The target is a BRO family protein.

Target sequence: MSDLKLFEEKAVRSVWNEQEDKWYFSIVDVVEVLTESHNPQVYWRVLKKRLLAEGNQTVTNCNGLKMMAPDGKMRMTDVANTEQLLRLIQSIPSPKAEPFKQWLAQIGAERIAEIENPELAQARISTSQN

Starting minibinder sequence: ERSFEAIFREEVRGDTAAIVFNLTVTVRGGEITEEDRVIAMRYRLRFLVYAMYRALELERERQ

Modelled complex:
Amino acid sequence: MSDLKLFEEKAVRSVWNEQEDKWYFSIVDVVEVLTESHNPQVYWRVLKKRLLAEGNQTVTNCNGLKMMAPDGKMRMTDVANTEQLLRLIQSIPSPKAEPFKQWLAQIGAERIAEIENPELAQARISTSQN
Amino acid sequence: ERSFEAIFREEVRGDTAAIVFNLTVTVRGGEITEEDRVIAMRYRLRFLVYAMYRALELERERQ
């Protein structure tokens, strides 16, 4: 009897933006993690084009930064901060992104309930590290 | 029986940082199922949350 193993490694590149005091993440790396696309560069390119055609403000305001690619070369890479990522992920049509969207909706609902009852915020803080 | 081992770590790669996720799924005497893949997706979710949390934490430290 032998054990069957599956290995997975993913990386999300980030850079510090001095002007905004914010971390920015590689969008294509996030897409790879969420969608499991065999070609996340192509996936992002197609998605970006569609979102631009639809007038998406988050994508319209995205900038590129040079980041080190897996082959060791510096390449222009579209980046987003945390807020921009959360908006962008909601626009990803892949069913594989659905668990993230559901989790985000759950967190949002919990935060709304906390407006009515601040004691829920204390309980959430006590359990959020699990 | 099956087990899931996830490791989240940080690396410096040139002038950039990377947050890296490694997942090992071990299935004793069976096959990888779609339920196992759903669980693996949940670990990928936790990884993205961890990355965003770390970014916000580091932003607060610099302010």
């Amino acid at each position: 009897m032998s054990d069957l193993k599956l290995f997975e490694e993913k990386a999300v590149r980030s850079v510090w933006n001095e002007q905004e005091d914010k971390w920015y993440f590689s969008i294509v790396d996030v897409v790879e993690v969420l969608t499991e696309s065999h070609n996340p560069q192509v996936y992002w390119r197609v998605l970006k084009k569609r979102l631009l055609a639809e007038g998406n403000q988050t994508v319209t305001n995205c900038n590129g930064l040079k980041m080190m690619a897996p082959d060791g070369k510096m390449r222009m890479t579209d980046v987003a901060n945390t807020e921009q990522l959360l908006r962008l992920i909601q626009s990803i049509p892949s069913p594989k992104a659905e668990p993230f969207k559901q989790w985000l909706a759950q967190i949002g609902a919990e935060r709304i309930a906390e407006i009515e009852n601040p004691e829920l915020a204390q309980a959430r803080i006590s359990t959020s590290q699990n | 029986e099956r087990s899931f081992e996830a490791i989240f770590r940080e690396e410096v790669r040139g002038d950039t940082a990377a947050i890296v996720f490694n997942l090992t799924v071990t299935v004793r005497g069976g096959e990888i199922t779609e339920e196992d893949r759903v669980i693996a997706m949940r670990y990928r979710l936790r990884f993205l949350v961890y990355a965003m949390y770390r970014a916000l934490e580091l932003e607060r430290e610099r302010q």

Every structure and binding outcome here was computed, and none was measured.

Round 1 tested R13W on the binder, which was predicted to be a strongly affinity-enhancing change. The arginine, on the binder's first strand, had made no lasting contact, whereas the tryptophan lay against target R13 and M68. A broad aromatic ring probably suited those long side chains better than another positive charge did. Binder R9 also gained a salt bridge to target E9, and the variant became the running best.

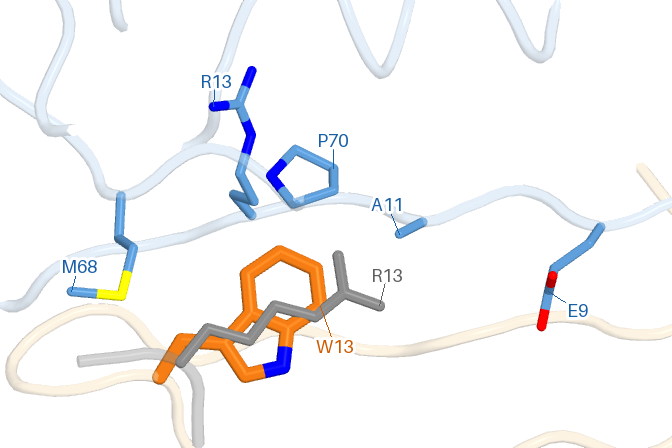
R13W is shown with the old side chain in gray, the new one in orange, and target residues including R13 and M68 in blue. Here and below, any dashes link polar atoms that lie close in one sampled model; some don't hold up in repeat predictions, and the text doesn't count them.

In round 2, with V25L+A51T+M52F, predicted binding suffered badly. The variant could not be placed reliably on the target. Binder V25 had paired with the backbone of target K5 and L6, A51 had grazed target F25, and M52 had nestled among target T82, L86 and F100. A rigid ring may have fitted there less well than flexible methionine, but the blame could not be pinned on one swap.

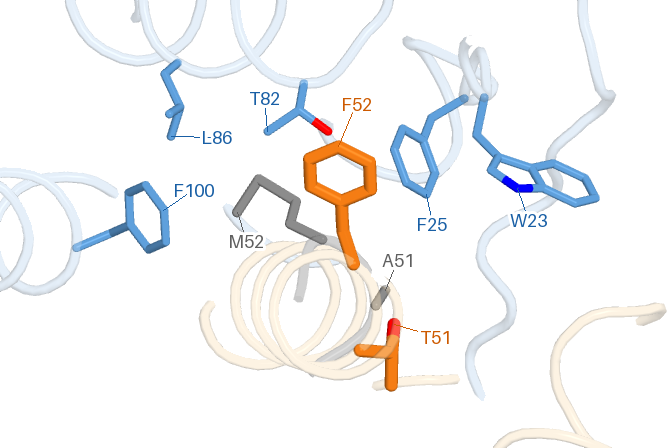
M52F and A51T are overlaid on the earlier pose, near target F25, T82, L86 and F100.

Round 3 put V20T on the binder, and computed binding was down against the running best. On the second strand, valine had only brushed target E9, K10 and A11, while threonine settled against A11. However, binder R9 lost its salt bridge to target E9 and binder M41 left target P99, which may have outweighed the gain.

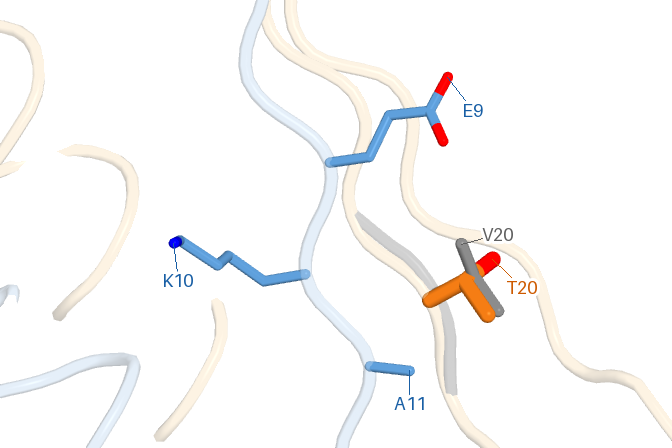
V20T is shown beside target E9, K10 and A11.

Round 4's R9V+L23R+I32M was modelled as a sharply affinity-reducing change. No dependable complex emerged. Previously, binder R9 had formed a salt bridge with target E9, L23 had paired with the backbone of target E8, and I32 had touched target K5. Removing one charge or introducing another could each have been costly.

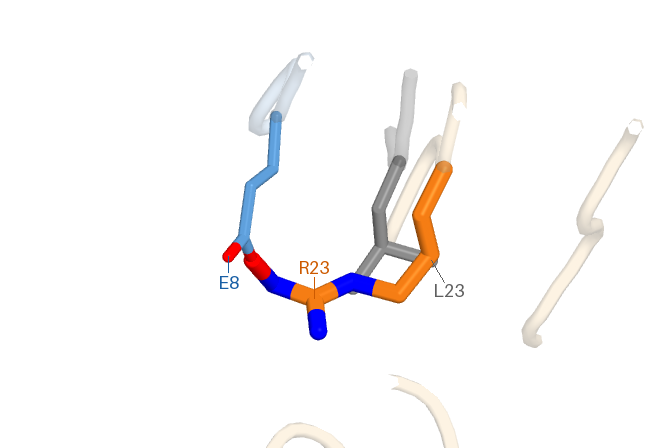
L23R is shown with target E8.

As for A18T in round 5, predicted binding suffered. Alanine had skimmed target V12 and R13, and threonine added only a light touch on A11. Binder D15 gained a backbone hydrogen bond to target W16 but approached the like-charged target E18, while binder W13 lost its hold on target R13 and M68. These indirect effects may explain the decline.

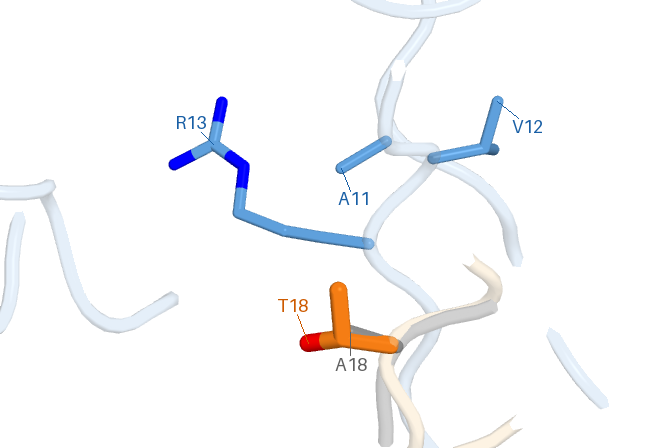
A18T is shown near target A11, V12 and R13.

Round 6 placed F21M on the binder, leaving computed binding about flat against the running best. Both residues hydrogen-bonded to the backbone of target K10 and rested against that lysine, so the aromatic ring appeared dispensable. The swap was not adopted in this round.

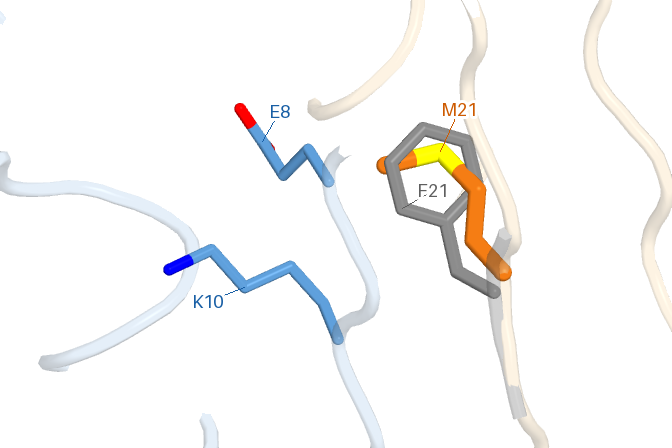
F21M is shown alongside target E8 and K10.

In round 7, L23N was predicted to reduce affinity greatly. The binder no longer had a convincing placement. Leucine's link to target E8 had been a backbone hydrogen bond, which asparagine could also make, so the contacts did not explain the loss. A hydrophobic side chain may have been needed to hold the strand in shape.

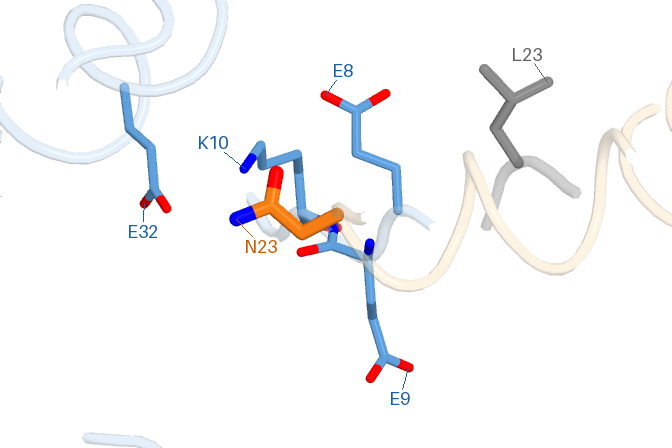
L23N is overlaid on the earlier pose, with target E8, E9, K10 and E32.

With I19F+F21M+A40V in round 8, modelled binding improved. Binder F19 kept isoleucine's backbone bond to target V12 and also reached target F25, plausibly a favorable meeting of aromatic rings. Binder M21 preserved the contacts with target K10, and V40 grazed target E8 where alanine had made no steady contact. F21M alone had been neutral, hinting that the other swaps mattered more, though neither was isolated. All three joined R13W in the running best.

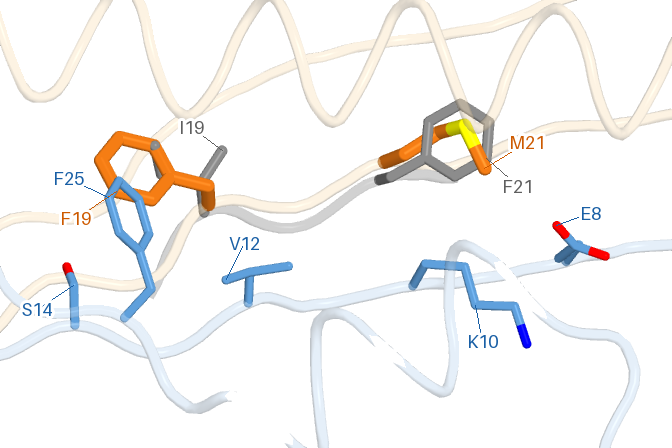
I19F and F21M are shown with target K10, V12 and F25.

Round 9 put R28V on the binder, and predicted binding fell far below the running best. This loop arginine had formed a salt bridge with target D3, and with valine no trustworthy complex was found. The charge pair may have secured one end of the paired strands, a job a short nonpolar side chain could not do.

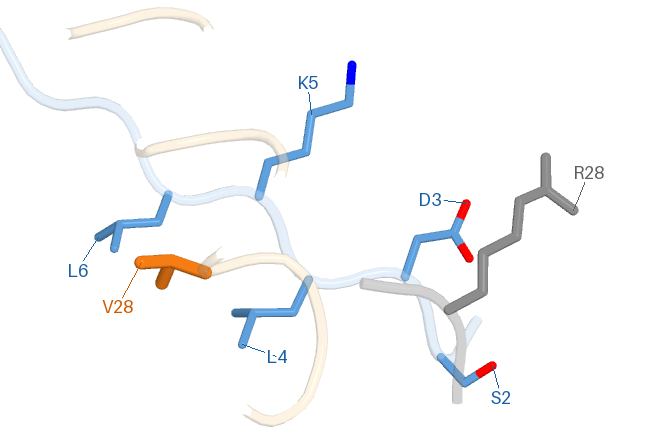
R28V is overlaid on the earlier pose, beside target S2 through L6.

Round 10's N22R+V27A was a strongly affinity-reducing change in the prediction. Binder N22 had hydrogen-bonded to target E9, and V27 had paired with the backbone of target L4, but the variant's position was uncertain. Arginine might have been too long for that hydrogen bond, or alanine might have supported the strand less well than valine.

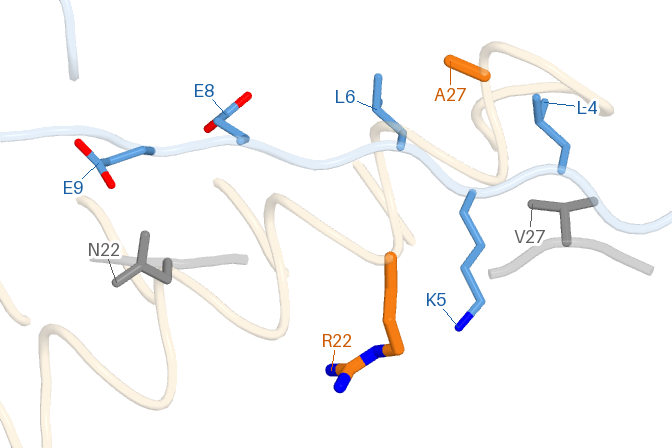
N22R and V27A are overlaid on the earlier pose, near target residues including L4 and E9.

When round 11 tried L48I, computed binding suffered. On the binder's helix, leucine had contacted target V30, V33 and L34. Isoleucine kept the first two but exchanged L34 for F100. Since the two side chains have the same size and similar hydrophobicity, the position of the branch probably made the difference.

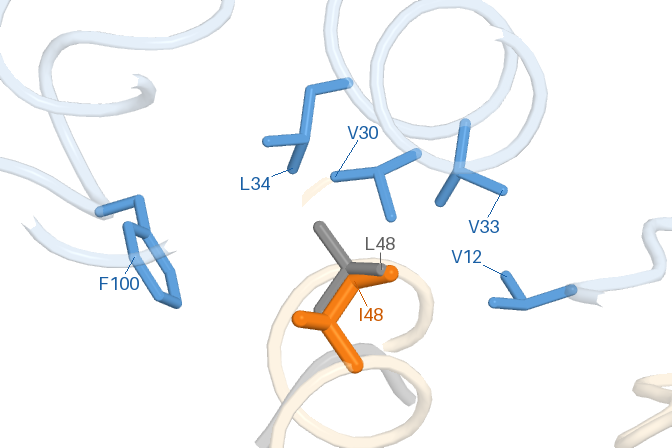
L48I is shown among target V30, V33, L34 and F100.

Round 12 introduced F19D, with predicted binding far down against the running best. Phenylalanine had paired with the backbone of target V12 and leaned on target F25, while aspartate yielded no reliable arrangement. Burying a negative charge beside those nonpolar residues was probably expensive, a cost that neither phenylalanine nor the earlier isoleucine had to pay.

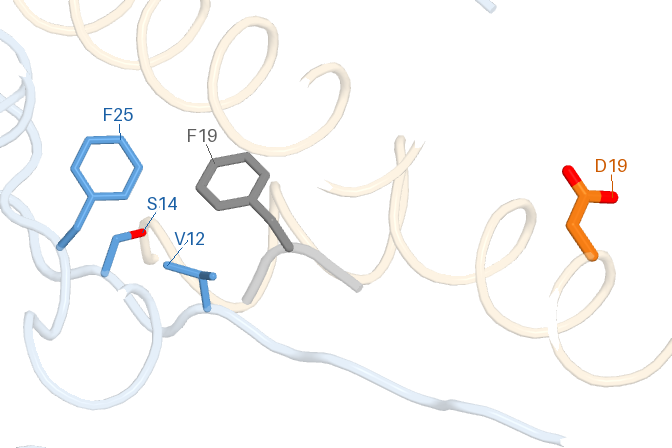
F19D is overlaid on the earlier pose, with target V12, S14 and F25.

In round 13, A17G+R44S+E59R was modelled as greatly reducing affinity. Binder G17 lost alanine's hydrogen bonds to target S14 and its contact with target W23. Binder S44 gave up the salt bridge to target E8. Binder R59 still touched target W16, but lost target K22 and W23, including a hydrogen bond to the W23 backbone. The whole binder shifted, with F19 pairing with target S14 instead of V12. Several anchors went together, so their separate worth remained unknown.

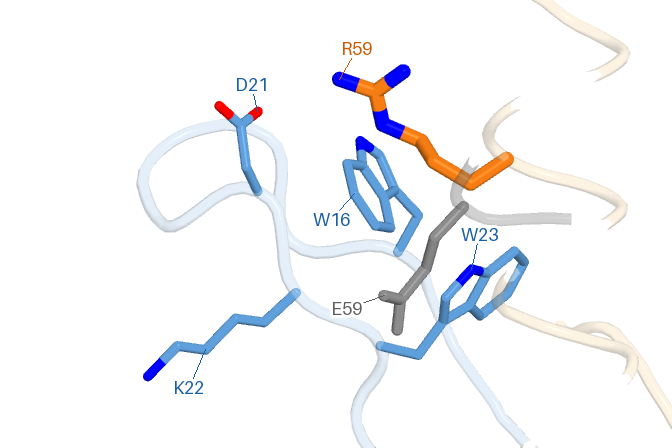
E59R is shown near target W16, D21, K22 and W23.

With R28M+I32V in round 14, predicted binding suffered severely. No credible complex replaced the one in which binder R28 had bridged to target D3 and I32 had touched target L4. Methionine offered length without charge, so the result agreed with round 9, although the smaller residue at 32 could also have contributed.

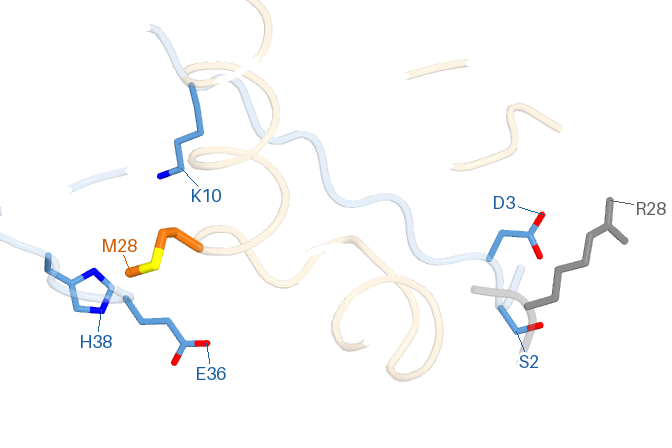
R28M is overlaid on the earlier pose, with target residues including S2, D3 and E36.

Round 15 put V25Y on the binder, and computed binding dropped far below the running best. Valine had paired with the backbone of target L6, and the tyrosine variant could not be positioned with confidence. Round 2 had also enlarged this residue, so both results were compatible with a need for a compact, strand-favoring side chain.

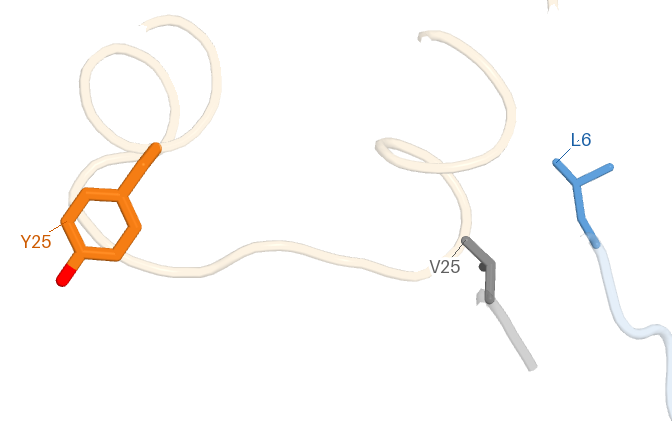
V25Y is overlaid on the earlier pose, next to target L6.

Round 16's F8S+G14I+R28K was predicted to be a heavily affinity-reducing change. It gave no well-defined complex. Binder F8 had lacked steady target contact, G14 had brushed target W23, and R28 had bridged to target D3. Lysine kept the charge but shortened the reach, while losing an aromatic residue or a flexible loop glycine might have disturbed the binder's own fold. These possibilities could not be separated.

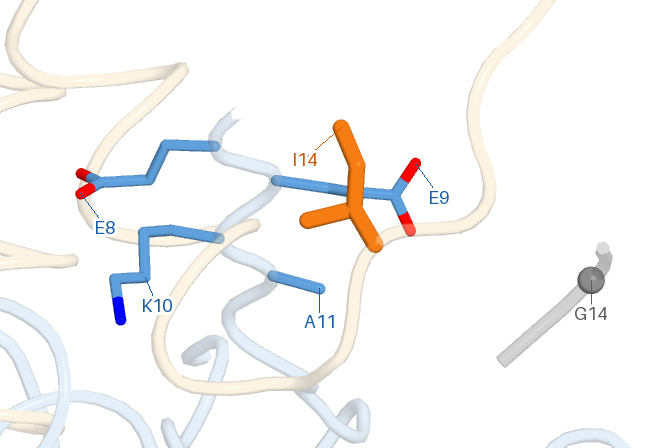
G14I is overlaid on the earlier pose, with target E8 through A11.

As for N22S in round 17, modelled binding suffered greatly. Asparagine had hydrogen-bonded to target E9, and serine left the binder without a reliable placement. Serine may have been too short, just as arginine may have been too long in round 10, suggesting that polarity alone was insufficient here.

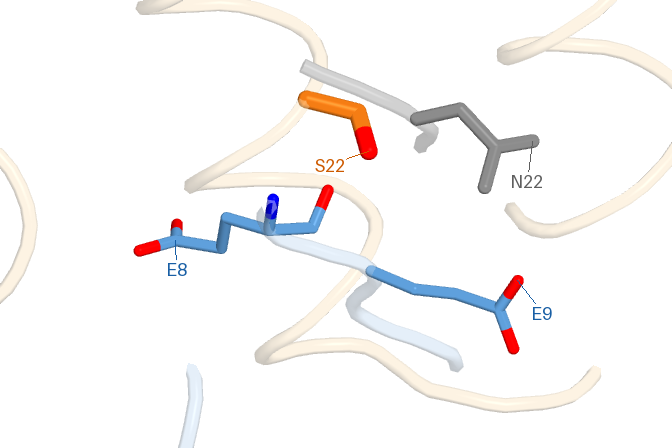
N22S is overlaid on the earlier pose, beside target E8 and E9.

Round 18 placed A18W+V20T on the binder, and predicted binding was up against the running best. Where alanine had skimmed the surface, binder W18 lay against target R13 and M68. Binder T20 contacted target A11 in place of valine's contact with E9, and binder E59 gained a salt bridge to target K22 while losing its hydrogen bond to target W23. V20T alone had been unfavorable in an earlier design, making tryptophan the likelier contributor, though it was not tested alone. Both swaps were carried forward.

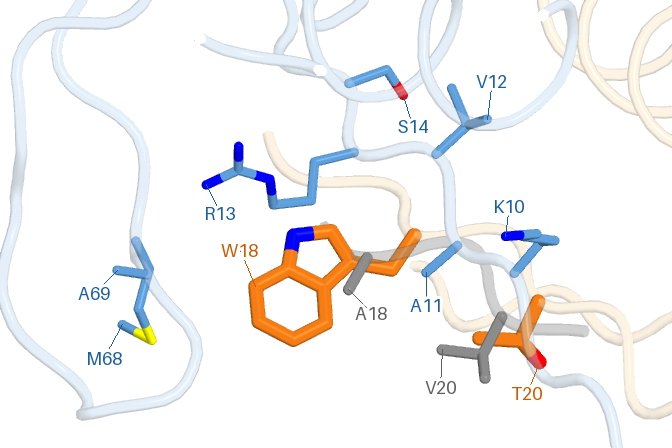
A18W and V20T are shown with target residues including A11, R13 and M68.

In round 19, W18T+A51V was computed to be roughly affinity-neutral. Binder T18 lost tryptophan's close fit against target R13 and M68, while V51 pressed against target V12 and F25, where alanine had only grazed F25. Better hydrophobic contact on the helix may have offset the loss on the strand. The running best stayed as it was.

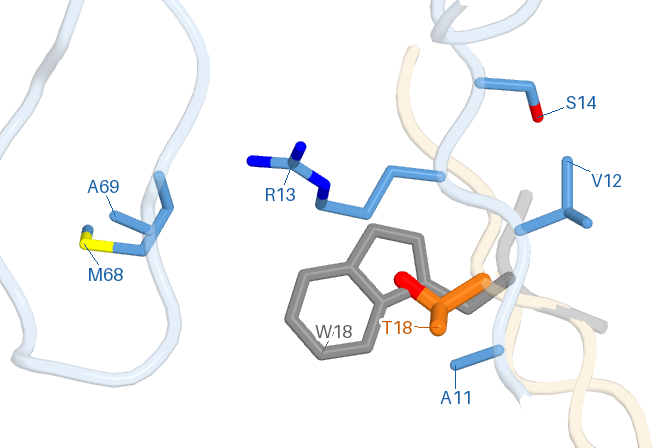
W18T is shown near target A11, V12, R13 and M68.

The best design overall came from round 18. It carried R13W+A18W+I19F+V20T+F21M+A40V, had a confidently modelled interface, and was predicted to bind far better than the start.

Final sequence: ERSFEAIFREEVWGDTAWFTMNLTVTVRGGEITEEDRVIVMRYRLRFLVYAMYRALELERERQ

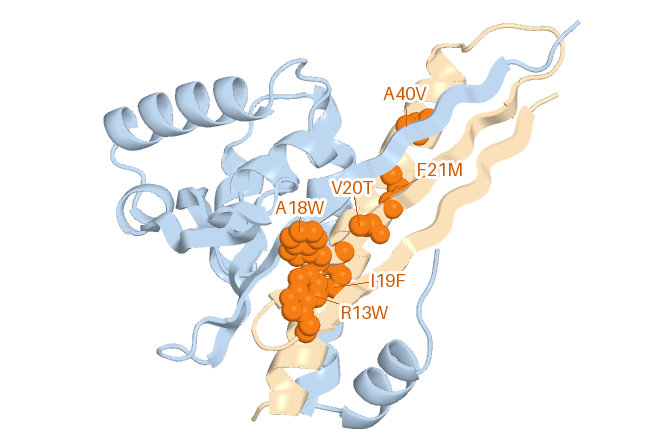
The whole final complex is shown with the target in pale blue, the binder in pale orange, and side chains that differ from the start as orange spheres.

Taken together, the predictions favored a binder strand whose residues 17, 19, 21, 23, 25 and 27 paired with the target backbone from S14 to L4. Side chains mattered even along this backbone pairing. The preferred binder had a hydrophobic residue such as phenylalanine at 19, phenylalanine or methionine at 21, leucine at 23 and compact valine at 25. Asparagine was favored at 22, although its hydrogen bond was not evident in the final complex. Target R13 and M68 appeared to welcome a tryptophan, supplied first from binder position 13 and later from 18, and target D3 was best matched by arginine at 28.

On the binder's helix, the predictions favored nonpolar residues at 45, 47, 48, 49 and 52 over the target surface around V33, L34, L86 and F100, with leucine preferred to isoleucine at 48. Binder R44 and E59 flanked that patch with salt bridges to target E8 and K22. The predictions argued against a negative charge at binder position 19, polar residues at 23, bulk at 25, loss of the arginine at 28, and removing several anchoring contacts at once.